# Side-chain replacements in a minibinder against a DjlA domain protein

The target was the co-chaperone DjlA N-terminal domain-containing protein from Candidatus Marinimicrobia.

Target sequence: MLIKYERAEDAFLAVAWAIVVADRVGSALERNFMHADVKSIALFNDYTEEEYSNMVGAMYMKANQTFLDESGVLIDERVLEMIAAVNDCLNSEDCLEVYRMAVGIACVDELCKEEIELLALLQSGLNIGETDAIEAHKEFKYMI

Starting minibinder sequence: DEYLRRAFIRQFELIKELTLAFGDGDKEKTREILEEGTKLYNDAKSYMERIGNKDKVKKRALDRFRKLLKYYGENN

Backbone model:
């Protein structure tokens, strides 16, 4: 299956969605923080609340149909395809930025096994160097 | 640096409290947390400037905190 994102916004929202759904439970803290953190990124500055809500709703509907099995669990092969599509859509600077966003969302609450694994897949698939990955995690470690 | 360690721990606590209070629609609690957060941000930023701390990771953490305070303040 070939997945393609036309806009950087779609790639960012796909990654944010994947982090939130990774453990199937998704805390209210993670969901609410996701919106605050995503909307603080310059990429989303010029969207109204309605425009943002519509983008999120459309992305969620397609992502749920594409990447979740009948039990609501992320399908490993589809996640890899999603990450490849994100990498194809974003330049290296934006790949680092989306990774930093993902780390923040995952770490705002207790980091679960599924989120740890997804962050590792993102680091590899987005070509995030070891130093950059360590610094992204330390950014939130200092906040903890 | 003990001050910075405590400041960043408190910053994270405030982010969680702020996210929860805002999500609950508790505008007064949200305002109280924003006031404490803004003071903490200003104090920590001023402290880092005074001692010449140029750590890029700490600067990014403070900048993200500033952006989150702005977001919640504008939408409260």
């Amino acid at each position: 299956m070939l997945i393609k994102y036309e806009r950087a916004e779609d790639a960012f929202l796909a990654v944010a969605w994947a982090i939130v759904v990774a453990d199937r439970v998704g805390s209210a803290l993670e969901r609410n923080f996701m919106h605050a953190d995503v909307k603080s990124i310059a990429l989303f500055n010029d969207y109204t609340e309605e425009e943002y809500s519509n983008m999120v709703g459309a992305m969620y509907m397609k992502a749920n149909q594409t990447f979740l099995d009948e039990s609501g669990v992320l399908i490993d092969e589809r996640v890899l395809e999603m990450i490849a599509a994100v990498n194809d859509c974003l330049n290296s600077e934006d790949c680092l930025e989306v990774y930093r966003m993902a780390v923040g969302i995952a770490c705002v609450d207790e980091l679960c096994k599924e989120e740890i694994e997804l962050l590792a897949l993102l680091q590899s698939g987005l070509n995030i160097g070891e130093t950059d990955a360590i610094e992204a995690h330390k950014e939130f470690k200092y906040m903890i | 640096d003990e001050y910075l360690r405590r400041a960043f721990i408190r910053q994270f606590e405030l982010i969680k409290e702020l996210t929860l209070a805002f999500g609950d629609g508790d505008k007064e609690k949200t305002r109280e947390i924003l006031e404490e957060g803004t003071k903490l941000y200003n104090d920590a930023k001023s402290y880092m400037e005074r001692i010449g701390n140029k750590d890029k990771v700490k600067k990014r953490a403070l900048d993200r905190f500033r952006k989150l305070l702005k977001y919640y303040g504008e939408n409260n």

All structures and binding effects were computed, not measured.

1. R64E was predicted to destabilize the complex severely. In the binder's third helix, Arg64 had formed salt bridges with target Asp37 and Glu139, hydrogen-bonded to the backbone of target Arg100 and rested against target Phe140. The variant had no reliable pose, probably because glutamate brought a negative charge between two acids.

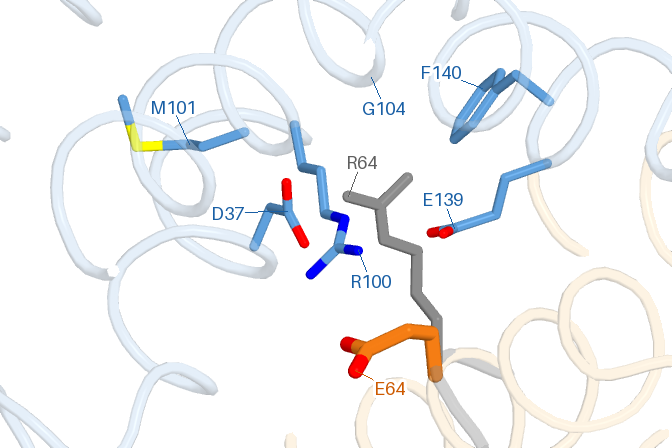
R64E laid onto the earlier pose near target Asp37, Glu139 and Phe140, with the old side chain gray, the new one orange and target residues blue. Throughout, dashed lines are the polar contacts of just the one model drawn; the description keeps to bonds found in a majority of the models.

2. L20V+Y72L ranked lower than the starting design. In the binder's first helix, Leu20 had leaned on target Leu29, and the shorter valine lost that contact. Leucine at binder position 72 still met target Ala36, as tyrosine had. The lost hydrophobic contact was a plausible cause, though neither replacement was tested alone.

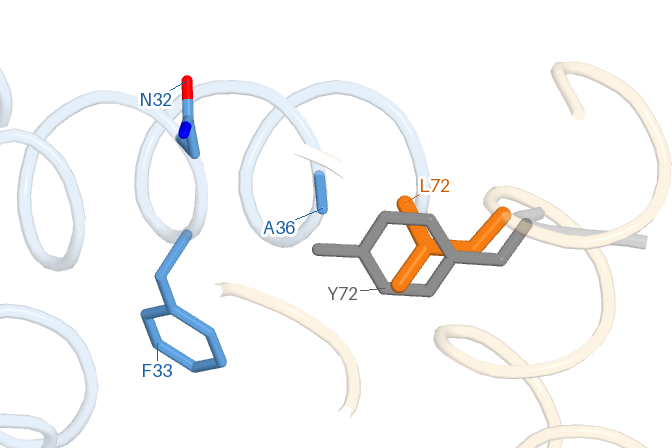
Y72L beside target Asn32, Phe33 and Ala36.

3. R60W+N75R was expected to enhance affinity and became the working design. In the third helix, binder Arg60 had paired with target Glu135 but lay near the like charge of target Arg100. Tryptophan gave up the salt bridge and packed against target Leu96, Arg100 and Glu135. Binder Asn75 had only grazed target Glu49, whereas arginine formed a salt bridge with it, despite the nearby target Lys39. Either replacement could have supplied the gain.

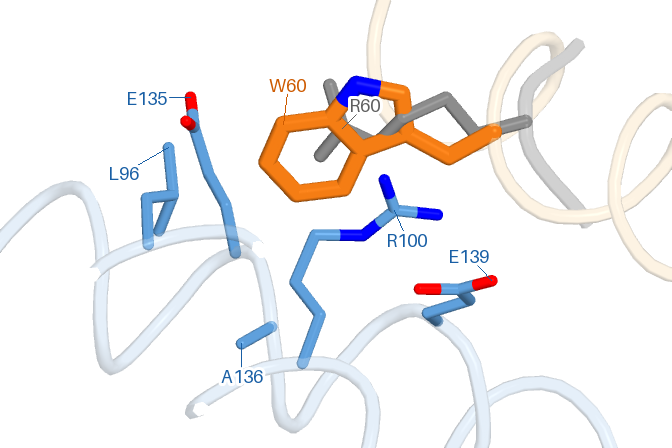
R60W with target Leu96, Arg100 and Glu135.

4. A61R+R64Y was far less likely to bind than the working design, by the model, and could not be placed with confidence. Tyrosine removed the charge that binder Arg64 had offered target Asp37 and Glu139. One helical turn away, arginine added bulk where binder Ala61 had just brushed target Glu139.

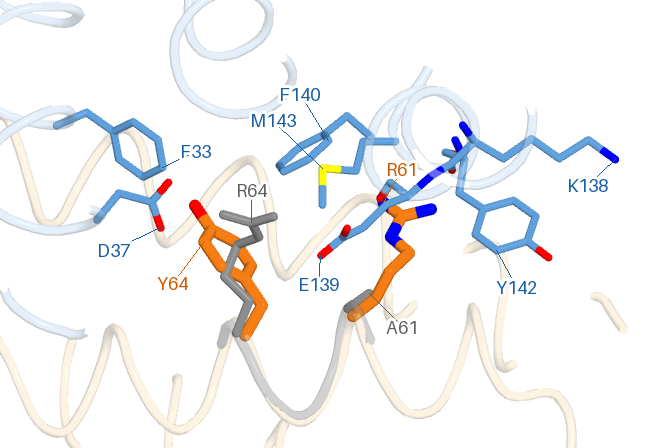
A61R+R64Y laid onto the earlier pose, with target Asp37, Glu139 and Phe140.

5. T19M+L68D ranked far lower, with no dependable pose. Binder Thr19 had nestled against target Leu29, Asn32 and Phe33, and binder Leu68 against target Phe33 and Ala36. Burying aspartate on that nonpolar patch was probably costly, although the longer methionine may also have fitted poorly.

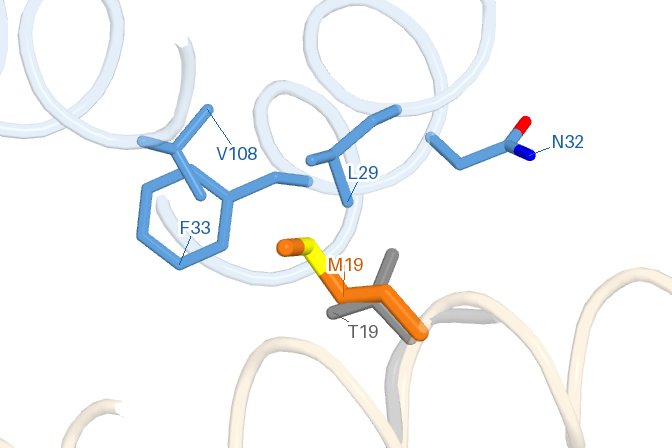
T19M laid onto the earlier pose, with target Leu29, Asn32 and Phe33.

6. R64H was expected to reduce affinity sharply, and no convincing complex emerged. Histidine, shorter than arginine and mostly uncharged at neutral pH, presumably could not maintain the salt bridges to target Asp37 and Glu139.

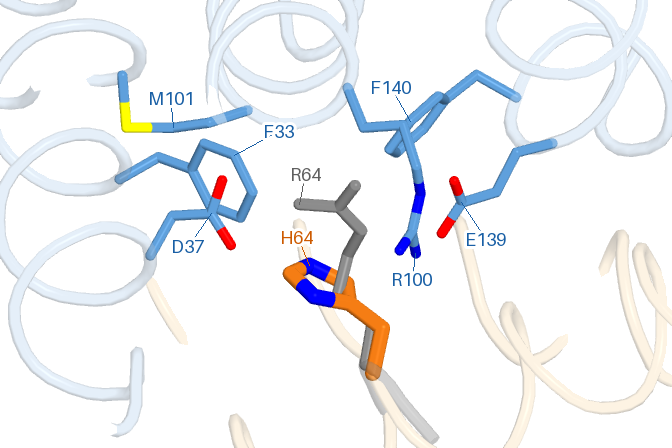
R64H laid onto the earlier pose, with target Asp37, Arg100 and Glu139.

7. K16V+R64W was predicted to destabilize the complex greatly, leaving the binder's placement uncertain. Binder Lys16, in the first helix, had lain against target Leu29. Tryptophan at position 64 offered a broad ring but no charge for the target's acids, so the result fitted a need for arginine there, without excluding a cost from valine.

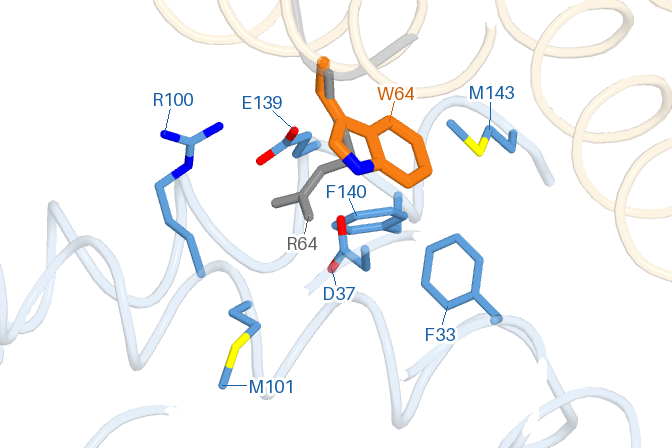
R64W laid onto the earlier pose, with target Asp37, Glu139 and Phe140.

8. K56Y+A61K ranked far below the working design and gave no trustworthy pose. Tyrosine could not reproduce the salt bridge from binder Lys56 to target Glu135. Lysine at position 61 complemented the nearby target Glu139 in charge, but may have been too long for the space alanine occupied.

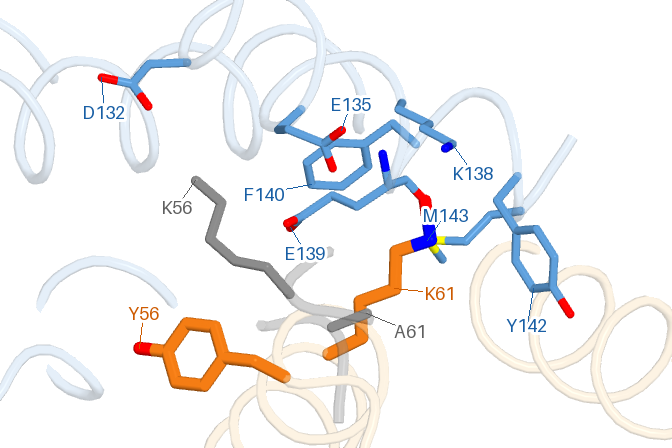
K56Y+A61K with target Asp132, Glu135 and Glu139.

9. A61L alone made the design much less likely to bind, by the model. Binder Ala61 had made only slight contact with target Glu139, yet with leucine no pose was secure. This suggested that alanine mattered for its small size, which let the third helix lie close to the target.

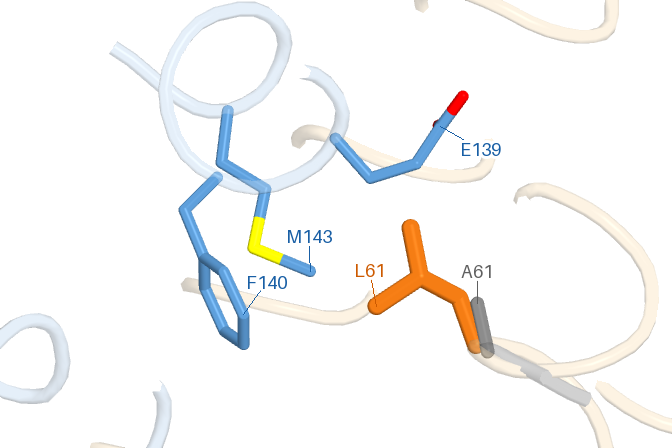
A61L beside target Glu139, Phe140 and Met143.

10. D55W+K67N was expected to reduce affinity greatly, and the variant lacked a reliable pose. Binder Asp55, in a loop, had no consistent target partner, and binder Lys67, in the third helix, only skimmed target Ser40. These sparse contacts did not explain the loss.

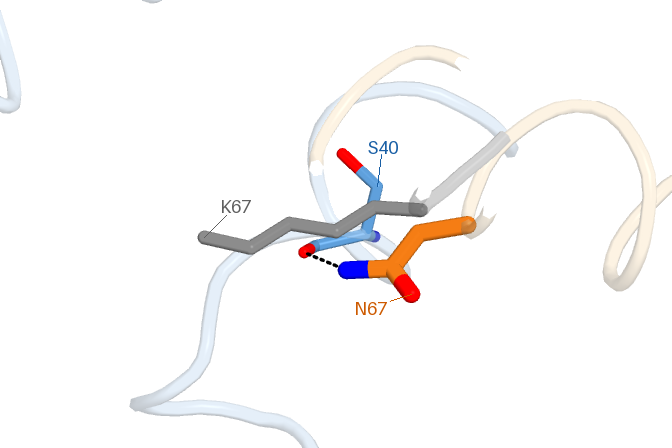
K67N beside target Ser40.

11. L68Q+Y72Q was predicted to destabilize the complex strongly, with no well-defined binding mode. Binder Leu68 and Tyr72 had both covered target Ala36, and the leucine also met target Phe33. Polar glutamines were probably poor partners for this hydrophobic surface.

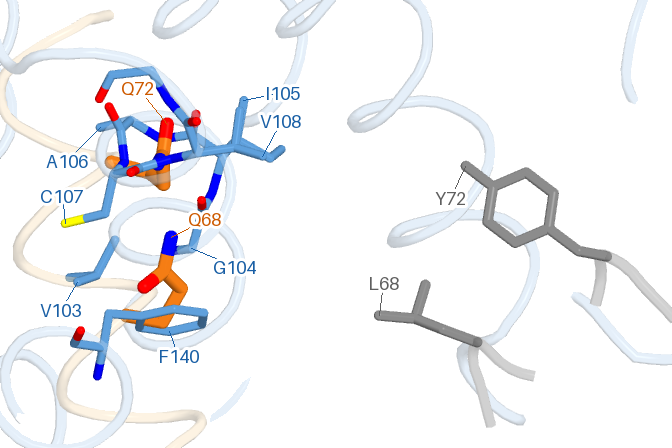
L68Q+Y72Q laid onto the earlier pose, with target Cys107, Val108 and Phe140.

12. Q11R+A61G ranked far lower. In the first helix, binder Gln11 had grazed target Met143, and arginine instead hydrogen-bonded to the backbone of target Glu139. Binder Gly61 kept alanine's light touch on that glutamate. The contacts did not account for the drop, though glycine may have loosened the third helix.

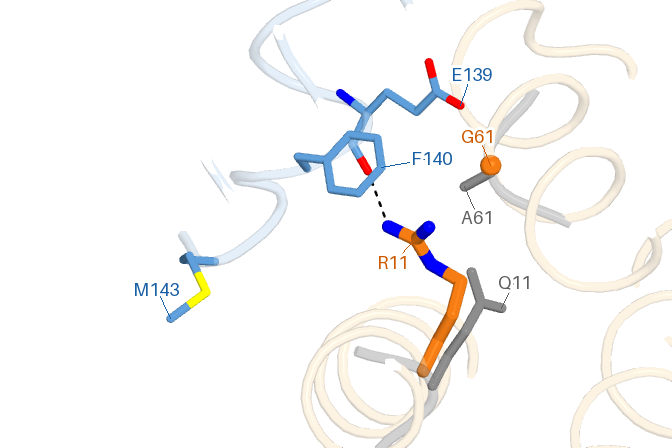
Q11R+A61G with target Glu139, Phe140 and Met143.

13. F12K was far less likely to bind, by the model. Binder Phe12 had reached from the first helix to target Val108 and Met143, and lysine kept only the methionine contact. A flexible, charged side chain apparently could not stand in for an aromatic ring among these nonpolar residues.

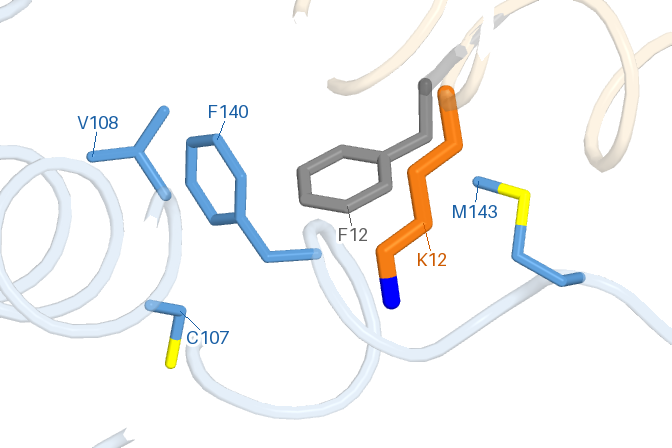
F12K among target Cys107, Val108, Phe140 and Met143.

14. F8I+Y71M was expected to reduce affinity steeply, and its pose was unresolved. Binder Phe8 had lightly touched target Tyr142 and Met143, while binder Tyr71 lay against target Ala36 and Lys39. Both replacements removed a flat aromatic surface, and their effects could not be separated.

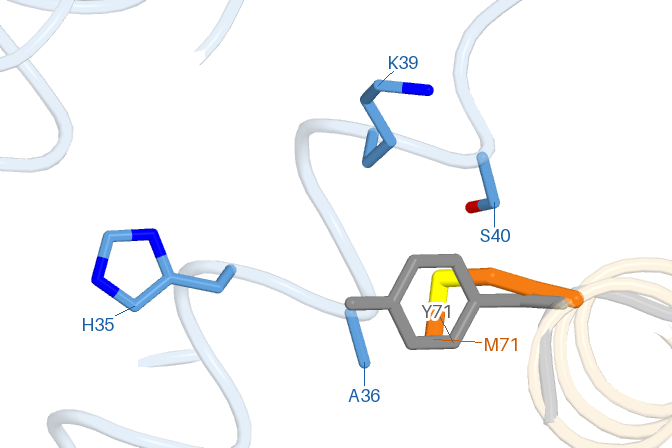
Y71M laid onto the earlier pose, with target Ala36 and Lys39.

15. L68I was predicted to destabilize the complex severely, and the binder could not be reliably positioned. Isoleucine matched leucine in size and nonpolar character but branched closer to the backbone. The fit of binder Leu68 against target Phe33 and Ala36 therefore seemed to depend on shape, or on leucine's greater preference for helices.

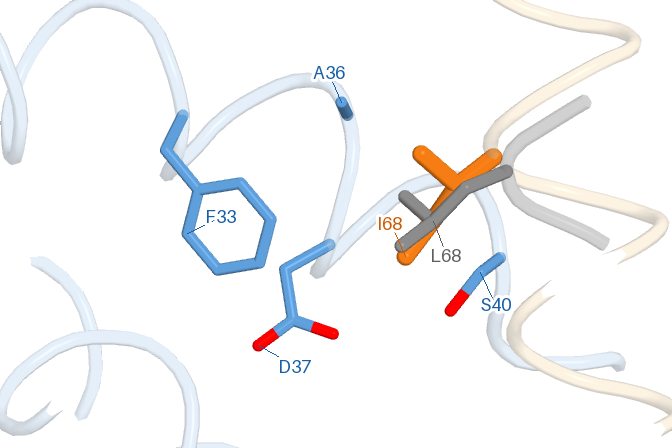
L68I with target Phe33, Ala36 and Asp37.

16. K58A+Y72F ranked higher and became the working design. In the third helix, binder Lys58 had hydrogen-bonded to target Tyr142, which alanine only brushed. However, binder Asp55 gained a hydrogen bond to that tyrosine, and binder Val57 now packed against it. Binder Phe72 kept the contact with target Ala36 without a hydroxyl. The benefit may have come from the rearranged contacts, the more hydrophobic ring, or both.

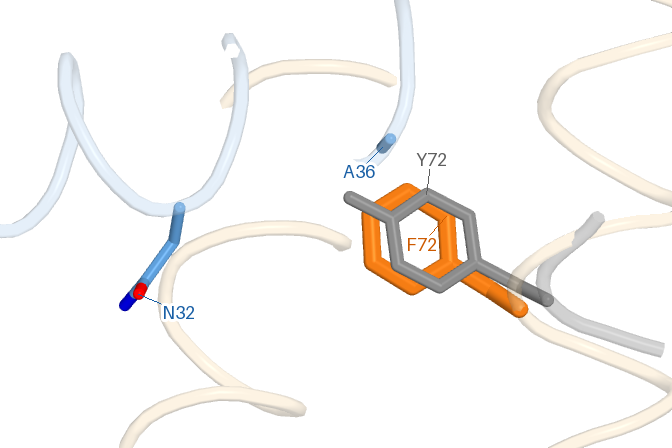
Y72F beside target Asn32 and Ala36.

17. K16M was expected to reduce affinity relative to the new working design. Binder Lys16 by then rested on target Val108, whereas methionine made only glancing contacts with target Leu29 and Val108. Elsewhere, binder Arg64 gained a hydrogen bond to the backbone of target Arg100, but binder Val57 lost target Tyr142. Looser packing plausibly outweighed the added bond.

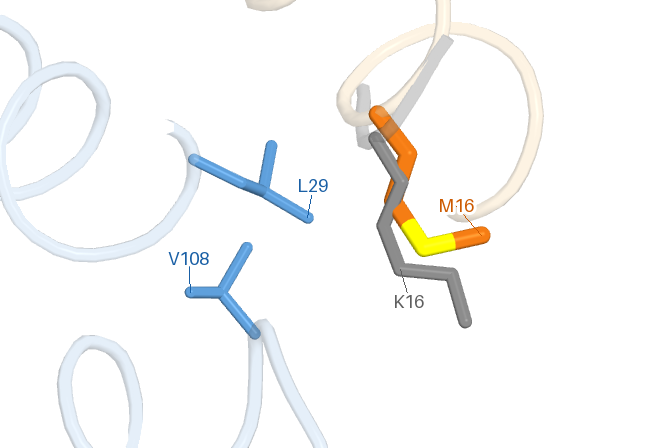
K16M with target Leu29 and Val108.

18. K67R was predicted to stabilize the complex greatly and was carried forward. Binder Lys67 had simply rested against target Ser40. Arginine kept that contact, hydrogen-bonded to the serine and formed a salt bridge with target Asp37, which binder Leu68 now also touched. Since the charge was unchanged, the gain probably reflected the broad guanidinium group's ability to engage both partners at once.

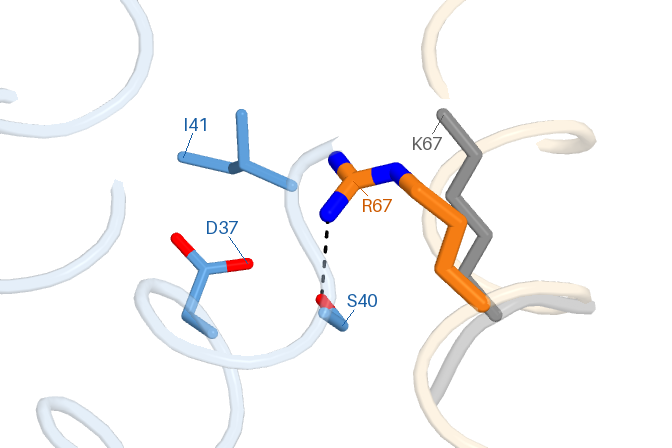
K67R with target Asp37, Ser40 and Ile41.

19. D55K+A61L ranked far below the working design and yielded no credible pose. Lysine replaced the binder loop aspartate that had hydrogen-bonded to target Tyr142, and leucine again added bulk near target Glu139. A61L had been very damaging alone, so it may have sufficed here.

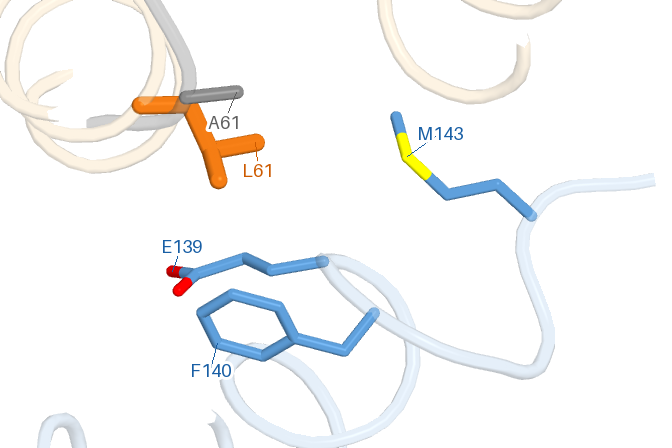
A61L near target Glu139, Phe140 and Met143.

The best design was variant 18, which carried K58A+R60W+K67R+Y72F+N75R. It ranked far higher than the start, and its interface was predicted with confidence.

Final sequence: DEYLRRAFIRQFELIKELTLAFGDGDKEKTREILEEGTKLYNDAKSYMERIGNKDKVAKWALDRFRRLLKYFGERN

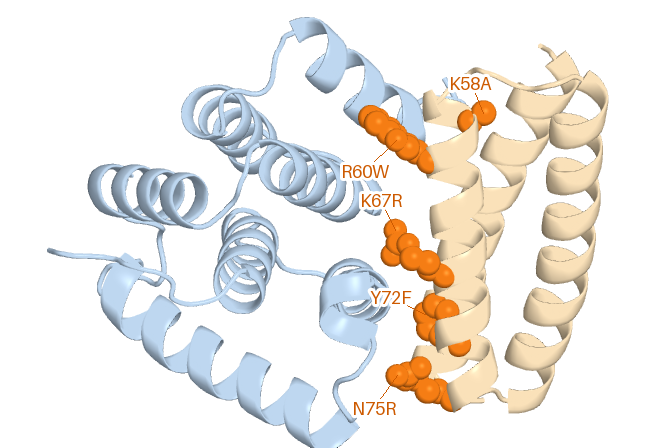
The whole final complex, with the target pale blue, the binder pale orange and side chains that differ from the start as orange spheres.

Against this target, the predictions favored a third helix with arginines facing acidic residues. Binder Arg64 bridged target Asp37 and Glu139, and binder Arg67 engaged target Asp37 and Ser40. Binder Arg75, opposite target Glu49, was favored together with binder Trp60, against target Leu96 and Arg100. Binder Ala58 and Phe72 were likewise supported only as a pair.

For the nonpolar surfaces, the predictions favored binder Leu68 on target Phe33 and Ala36, and binder Phe12 and Lys16 on target Val108, along with a small alanine at binder position 61. Binder Thr19, Leu20, Asp55, Lys56 and Tyr71 also made contacts, but were never replaced singly. The replacements to avoid, by the model, were those that removed Arg64, enlarged Ala61, put charged or polar groups on the hydrophobic patches, or changed even the branching of Leu68.